# Reshaping an antibody interface with a cyanobacterial Fe-S assembly protein

The starting design was an antibody Fv set against a SUF system NifU family Fe-S cluster assembly protein from Cyanophyceae, with its light chain lying mainly across helices and its heavy chain against a loop.

Target: MNTQNHLRNLQHQTILERAKYPQNRGKTNPIDRYQIGDNPLCGDRIELTIKFSQTKQIIEDIKFQGKGCVLTIASADLMAEILLGKTREEALEITEKFRQMLKGEISLSDNLPKLNIFQGVSQFPIRIKCVLLSWHTLKTALESPN

Starting design: VH: EVQLVESGGGLVQPGKSLKLSCEASGFDFESSVMHWVRQAPGRGLESVAYITSDSDNIKYADAVKGRFTVSRDNAKNLLFLQMNILKSEDTAMYYCARNDNDILYWGQGTMVTVSS VL: DIQMTQSPSSLPASLGDRVTINCQASQDLLLLLNWYQQKPGKAPKLLIYYADRLADGVPSRFSGSGSGRDSSFTISSLESEDIGSYYCQQSSTLPVTFGPGTKLEIK

Co-folded model of the target and the binder:
């Protein structure tokens, strides 16, 4: 059994586990932002809620609800975990780096190693849309007027 | 209870047309990607067509492209397959299938026989 | 389109045997692979989803595994009601595609 097949299997099992037992499903309290995202190619629909710090510069909580494939749900859950405590600008930077990695434009750096579980997704354009749904929904929410 | 009921199969002559229907119930049809899958007698399963929930993405197997048209009526929970210029190699059981979380759920099928 | 192969194409076996069917894809499936049983004249029935998850109501003698492009399906102890055809099916991209099938027969 070679090491690459073992790593790939662990990455796929991590995706399935996050989709089965997401830690960030729900709604924030309070709801400072609300945004819906849709992906008709997979029949996915998510709702994001965001809680900001008192200064509105830091993401204090992200929760999601809705339906999606295992990739969509796992990505939304991981996004909520990674972006916790980030500034709005940092969240947008991480989103753009992840988008570029999935499209094959860059390699992910060591400072975002949790997102490597999606490295195989780049070979499936339809699945790139599934993985990015929550991240695009967040981007829309953060770019909305105050 | 989830149900998919195909109808419209039968015996037709080569070159003729037939329209299959699939009536769906017990699930959110309008948000589902839907499929037609066929199986020739004694042979394996073959994707014929799929249509996304909004009908914006449709694809056909090469063997039926230009002859078959898939469509849906989300208000009535109906999926259709219009089959034109039928050939003997189109003889098969035709299944309606729902995609739910990347798993296919099947109707019982309707038999299409194309024979002179 | 993702090409799927399956071996063996025909599998005669005795009651109580351990039976394994293999499935290969032309590219990594991200574990989005399902196994179906089909009895003559019936629609396919889901047995295994996401490579290794047992569908509700399916006996525990059935199992699956997957890694990258390769997947397998196992019946730990063959029973007479297991006669039928078995298909792997990928859902990683559209169109969905199927293995050519394995016809399982009891000797």
């Amino acid at each position: 059994m070679n090491t690459q097949n073992h790593l790939r299997n662990l990455q796929h099992q991590t995706i399935l586990e996050r989709a089965k037992y997401p830690q960030n499903r729900g709604k924030t309290n309070p709801i400072d932002r609300y945004q819906i995202g849709d992906n008709p190619l997979c029949g996915d629909r998510i709702e994001l809620t965001i809680k900001f710090s008192q200064t509105k510069q830091i993401i204090e909580d992200i929760k999601f609800q809705g339906k999606g494939c295992v990739l969509t749900i796992a990505s939304a859950d991981l996004m909520a975990e990674i972006l916790l405590g980030k500034t709005r600008e940092e969240a947008l930077e991480i989103t753009e780096k992840f988008r570029q990695m999935l499209k094959g434009e860059i390699s992910l750096s060591d400072n975002l190693p949790k997102l490597n579980i999606f490295q195989g997704v780049s070979q499936f354009p339809i699945r790139i849309k599934c993985v990015l749904l929550s991240w695009h929904t967040l981007k829309t929410a953060l770019e909305s007027p105050n | 209870e989830v149900q998919l009921v195909e109808s419209g199969g039968g015996l037709v002559q080569p070159g003729k047309s037939l329209k299959l229907s699939c009536e769906a119930s017990g699930f959110d049809f309008e948000s589902s990607v839907m499929h037609w899958v066929r199986q020739a007698p004694g042979r394996g399963l073959e994707s014929v067509a799929y249509i996304t929930s909004d009908s914006d993405n449709i694809k056909y197997a090469d063997a039926v492209k230009g002859r078959f048209t898939v469509s849906r009526d989300n208000a009535k929970n109906l999926l259709f397959l219009q089959m034109n210029i039928l050939k003997s190699e189109d003889t098969a059981m035709y299944y309606c299938a729902r995609n739910d979380n990347d798993i296919l759920y099947w109707g019982q099928g309707t038999m299409v026989t194309v024979s002179s | 389109d993702i090409q799927m192969t399956q071996s063996p194409s025909s599998l005669p076996a005795s009651l109580g045997d351990r039976v394994t069917i293999n499935c290969q894809a032309s590219q990594d499936l991200l574990l989005l692979l399902n196994w179906y049983q089909q009895k003559p004249g019936k629609a396919p029935k889901l047995l295994i989803y996401y490579a290794d998850r047992l569908a509700d109501g399916v006996p525990s003698r059935f199992s699956g595994s997957g890694s990258g492009r390769d997947s397998s399906f196992t019946i730990s102890s063959l029973e007479s009601e297991d006669i039928g055809s078995y298909y792997c099916q990928q859902s990683s991209t559209l169109p969905v595609t199927f293995g050519p099938g394995t016809k399982l027969e009891i000797k």

Numbering is sequential along each chain, and residues without a heavy-chain or light-chain label belong to the target. Heavy-chain Val33, Thr52, Asp54 and Asn57 lined the target's Pro40–Cys42 loop, while heavy-chain Asp102 formed a salt bridge with target Arg127. The light-chain loops covered target His12, Leu16 and Val70 and gathered around Phe124. All structures and binding outcomes here were computed rather than measured.

## Variant 1

Light-chain Leu31→Phe + Ser91→Asp + Thr93→Tyr changed, respectively, a contact with target His12 and Leu16, a backbone hydrogen-bond partner of Arg127, and a contact with Phe124. The variant scored far below the starting design, which remained the parent. The phenylalanine also reached Ile15 and Val70, but nearby light-chain residues lost packing against target Val121 and Phe124, suggesting that the added bulk displaced them.

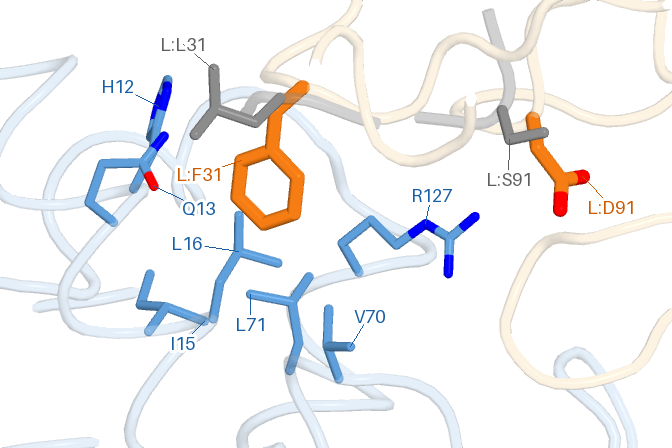
Light-chain Leu31→Phe + Ser91→Asp, with old side chains gray, new ones orange, and target residues including His12, Leu16 and Arg127 blue. The close-ups each come from a single predicted structure, whose polar contacts are dashed; the text counts only contacts that most of the models share.

## Variant 2

Heavy-chain Ser53→Val + Asn101→Phe replaced residues that only grazed the target, the first at Pro40 and the second at Gly68 and Cys69. Predicted affinity was lower than the parent's. The valine met Gly43 and the ring met Val70 and Ile73, but light-chain contacts with target Phe124 and Ile126 were lost, perhaps because the Fv shifted to fit them.

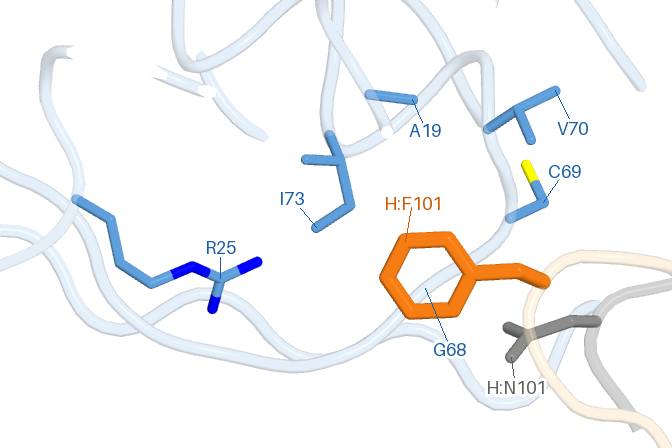
Heavy-chain Asn101→Phe beside target Gly68, Cys69, Val70 and Ile73.

## Variant 3

Light-chain Asp28→Glu + Leu30→Gln lengthened the acid paired with target Arg8 and replaced a leucine nestled among His12, Gly120, Val121 and Phe124. The pair was predicted to impair binding severely. No reliable pose emerged, though a polar amide would plausibly suit that largely nonpolar patch poorly.

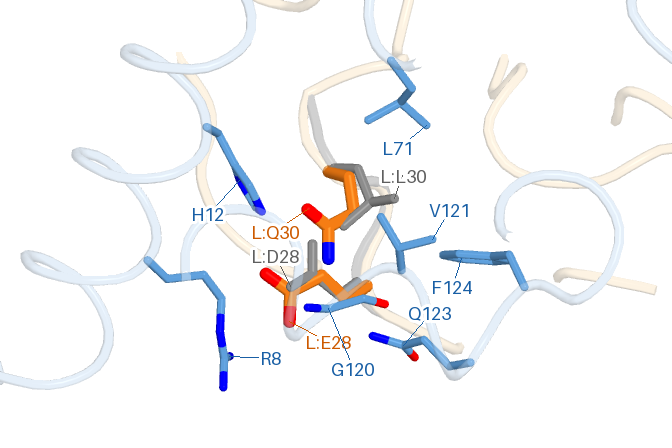
Light-chain Asp28→Glu + Leu30→Gln, overlaid on the parent's pose near target Arg8, Val121 and Phe124.

## Variant 4

Heavy-chain Thr52→Ser + light-chain Ser92→Asn altered a threonine resting on target Leu41 and a serine that touched Phe124 and bonded to Arg127 through its backbone. This variant scored above the parent and replaced it. The asparagine kept those contacts and added a hydrogen bond to Arg127. The smaller serine only brushed the target loop, but heavy-chain Tyr50 and Ser53 gained hydrogen bonds to that loop's backbone, possibly because losing a methyl let them settle closer. Either substitution could account for the gain.

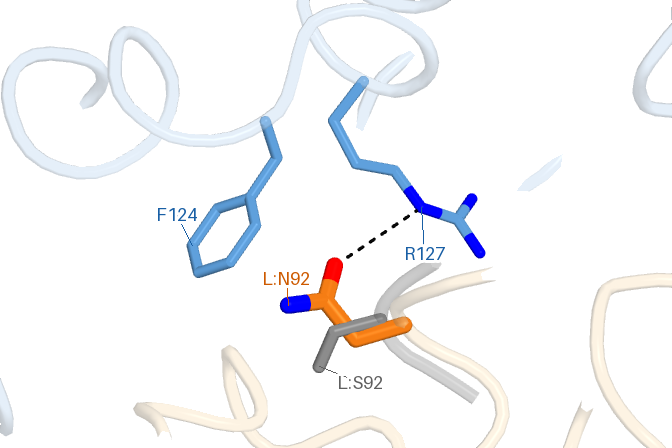
Light-chain Ser92→Asn with target Phe124 and Arg127.

## Variant 5

Heavy-chain Val33→Ile + light-chain Tyr50→Glu enlarged the residue on target Cys42 and exchanged a ring on Leu16 and Val70 for an acid. Together they were predicted to destabilize the complex greatly. The isoleucine reached Leu41, but the recently gained bonds to the loop backbone disappeared, and the glutamate kept only Val70. Both crowding and a charge against nonpolar surface may have contributed.

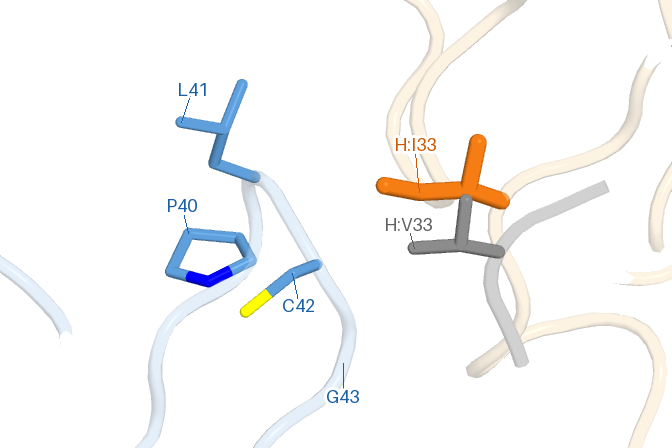
Heavy-chain Val33→Ile against target Pro40 through Gly43.

## Variant 6

Heavy-chain Ser31→Tyr + Val33→Leu came with light-chain Ser91→Asp. The old residues had, in order, skimmed target Gly43 and Lys67, contacted Cys42, and made a backbone bond to Arg127. Predicted affinity was much lower. Although the tyrosine found Arg45, the leucine lost Cys42, and heavy-chain Tyr50 lost its bond to target Leu41, pointing to a poorer fit at the loop.

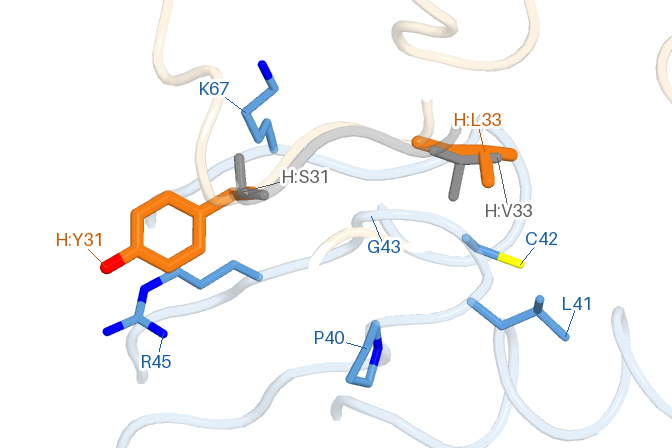
Heavy-chain Ser31→Tyr + Val33→Leu near target Cys42, Arg45 and Lys67.

## Variant 7

Heavy-chain Ser31→Glu + light-chain Asp28→Ser added an acid where serine skimmed target Gly43 and Lys67, and removed one that paired with Arg8 and touched Phe124. The variant scored about level with the parent, which was retained. The glutamate lay against Lys67 and made a backbone hydrogen bond to it, while the Arg8 salt bridge and the added Arg127 hydrogen bond vanished. Gains and losses may have cancelled.

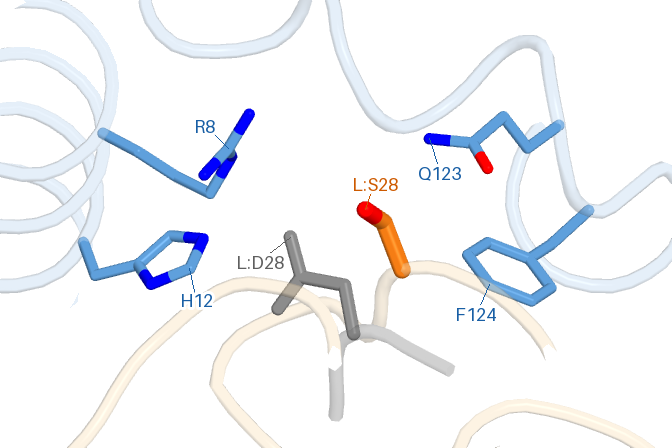
Light-chain Asp28→Ser with target Arg8, Gln123 and Phe124.

## Variant 8

Heavy-chain Asn101→Gly + Asp102→Gly removed a side chain near target Gly68 and Cys69 and the acid paired with Arg127, while light-chain Ser91→His changed that arginine's backbone partner. The result scored far below the parent and could not be placed with confidence. The missing charge, a floppier loop or the bulkier histidine could each be responsible.

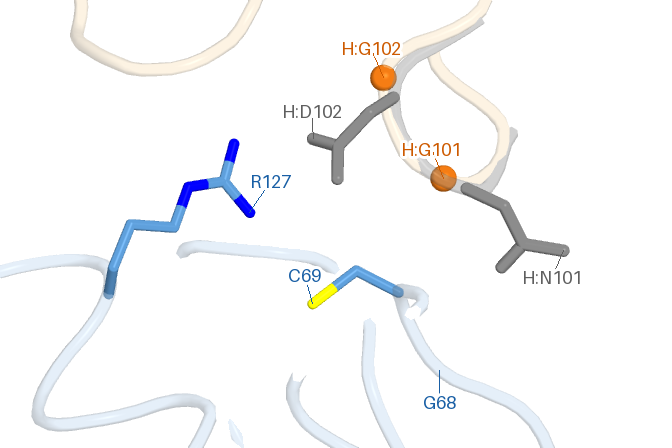
Heavy-chain Asn101→Gly + Asp102→Gly, superimposed on the parent's pose by target Gly68, Cys69 and Arg127.

## Variant 9

Heavy-chain Val33→Tyr + Asn101→Ser changed the contact with target Cys42 and the glancing approach to Gly68 and Cys69. This was predicted to impair binding sharply. The serine remained peripheral. The tyrosine packed against Leu41 and Cys42 and bonded to the Leu41 backbone, but heavy-chain Tyr50, Ser53 and Asp54 lost contacts with that loop. As with isoleucine and leucine, a larger residue seemed to disturb its neighbours.

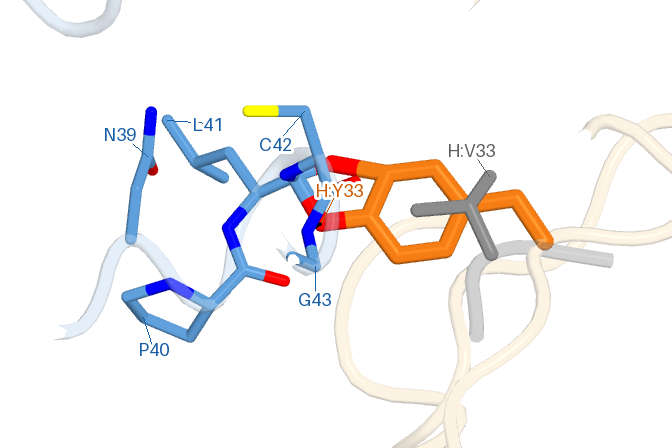
Heavy-chain Val33→Tyr beside target Pro40, Leu41 and Cys42.

## Variant 10

Heavy-chain Asp102→Ser + light-chain Tyr50→Lys + light-chain Leu94→Phe replaced the acid on target Arg127, the ring on Leu16 and Val70, and the contact with Ile126. Predicted affinity was far lower, with no dependable pose to inspect. Losing the salt bridge and setting lysine against nonpolar residues are plausible causes.

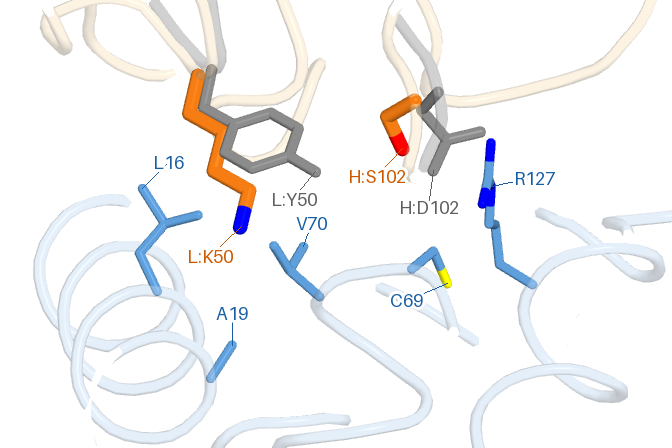
Heavy-chain Asp102→Ser + light-chain Tyr50→Lys, placed on the parent's pose near target Leu16, Val70 and Arg127.

## Variant 11

Heavy-chain Ser53→Thr + light-chain Leu32→Phe enlarged a residue bonded backbone to backbone with target Pro40 and another lying against Arg127. The pair was predicted to stabilize the complex and was carried forward. The threonine kept its bond and added packing on Pro40, while the ring spanned Val70, Leu71 and Arg127. Both apparently filled available space without displacing other contacts.

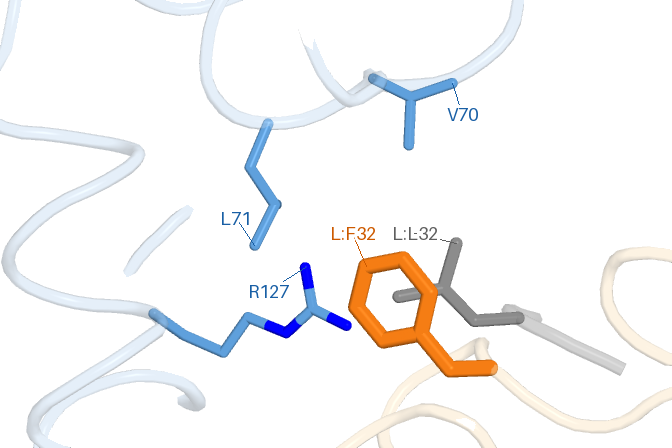
Light-chain Leu32→Phe among target Val70, Leu71 and Arg127.

## Variant 12

Heavy-chain Thr53→Gln changed that Pro40 contact, alongside light-chain Asp28→Tyr + Phe32→Glu. The aspartate had engaged target Arg8 and Phe124, and the phenylalanine Val70, Leu71 and Arg127. The variant scored far below its parent, and its placement was uncertain. A carboxylate beside Val70 and Leu71 may have been costly, but the three effects could not be separated.

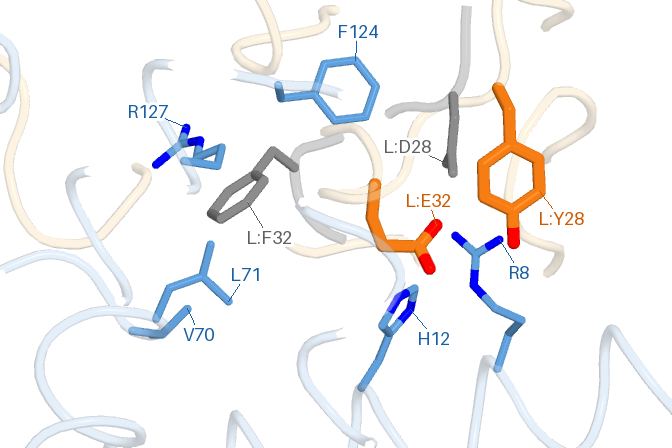
Light-chain Asp28→Tyr + Phe32→Glu, overlaid on the parent's pose with target Arg8, Val70, Leu71 and Arg127.

## Variant 13

Light-chain Phe32→Leu + Asp52→Arg + Arg53→Phe reverted the ring on target Val70, Leu71 and Arg127 and replaced two hydrogen-bond partners of Gln13, the second of which also touched Leu16. Predicted affinity was higher, and this became the parent. The leucine kept only Arg127, but both other residues lay on Leu16, and the phenylalanine also met Lys20. Heavy-chain Asn101 and Asp102 gained contacts with target Gly68 and Cys69, respectively. Trading a positive charge near Lys20 for a ring may have helped, though no substitution was tested alone.

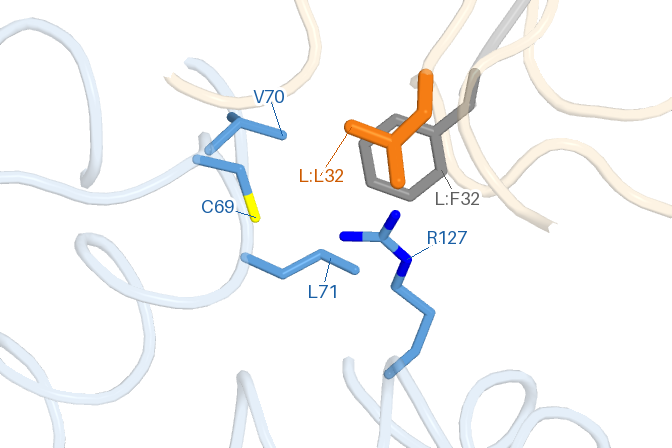
Light-chain Phe32→Leu beside target Val70, Leu71 and Arg127.

## Variant 14

Light-chain Gln27→Phe + Leu30→Tyr changed two residues on target Phe124, the leucine also touching Leu71, Gly120, Val121 and Arg127. They were predicted to destabilize the complex strongly, so the parent stayed. The tyrosine bonded to the Gly120 and Val121 backbones but left Arg127, and other residues lost contacts with Ile15, Cys69 and Phe124. The rings may have been too large for the surrounding fit.

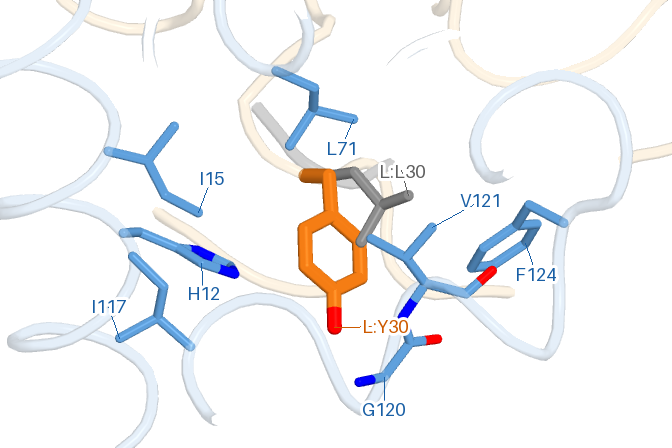
Light-chain Leu30→Tyr among target His12, Gly120, Val121 and Phe124.

## The resulting design

Variant 13 was the best overall and scored far above the start. It carried heavy-chain Thr52→Ser + Ser53→Thr and light-chain Asp52→Arg + Arg53→Phe + Ser92→Asn, and its interface was modelled with confidence.

Final design: VH: EVQLVESGGGLVQPGKSLKLSCEASGFDFESSVMHWVRQAPGRGLESVAYISTDSDNIKYADAVKGRFTVSRDNAKNLLFLQMNILKSEDTAMYYCARNDNDILYWGQGTMVTVSS VL: DIQMTQSPSSLPASLGDRVTINCQASQDLLLLLNWYQQKPGKAPKLLIYYARFLADGVPSRFSGSGSGRDSSFTISSLESEDIGSYYCQQSNTLPVTFGPGTKLEIK

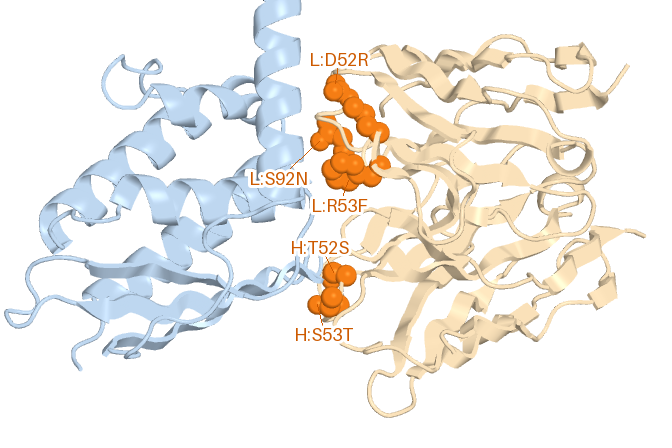
The final complex, with the target pale blue, the binder pale orange and side chains that differ from the start as orange spheres.

Because substitutions always came in groups, preferences at single positions are inferences. At the target's Pro40–Cys42 loop, the predictions favored compact residues, heavy-chain Val33, Ser52 and Thr53, which left room for hydrogen bonds to the loop backbone. Around target Arg127 they favored an acid, heavy-chain Asp102, and neutral hydrogen-bond partners, light-chain Ser91 and Asn92. Nonpolar packing carried much of the rest: light-chain Leu30 by target Val121 and Phe124, light-chain Tyr50 on target Val70, and light-chain Leu31 and Phe53 on target Leu16. Light-chain position 32 accommodated leucine or phenylalanine.

The predictions disfavored variants that enlarged heavy-chain Val33, removed heavy-chain Asp102, replaced light-chain Leu30 with a polar or aromatic residue, or put charge at light-chain positions 32, 50 or 91.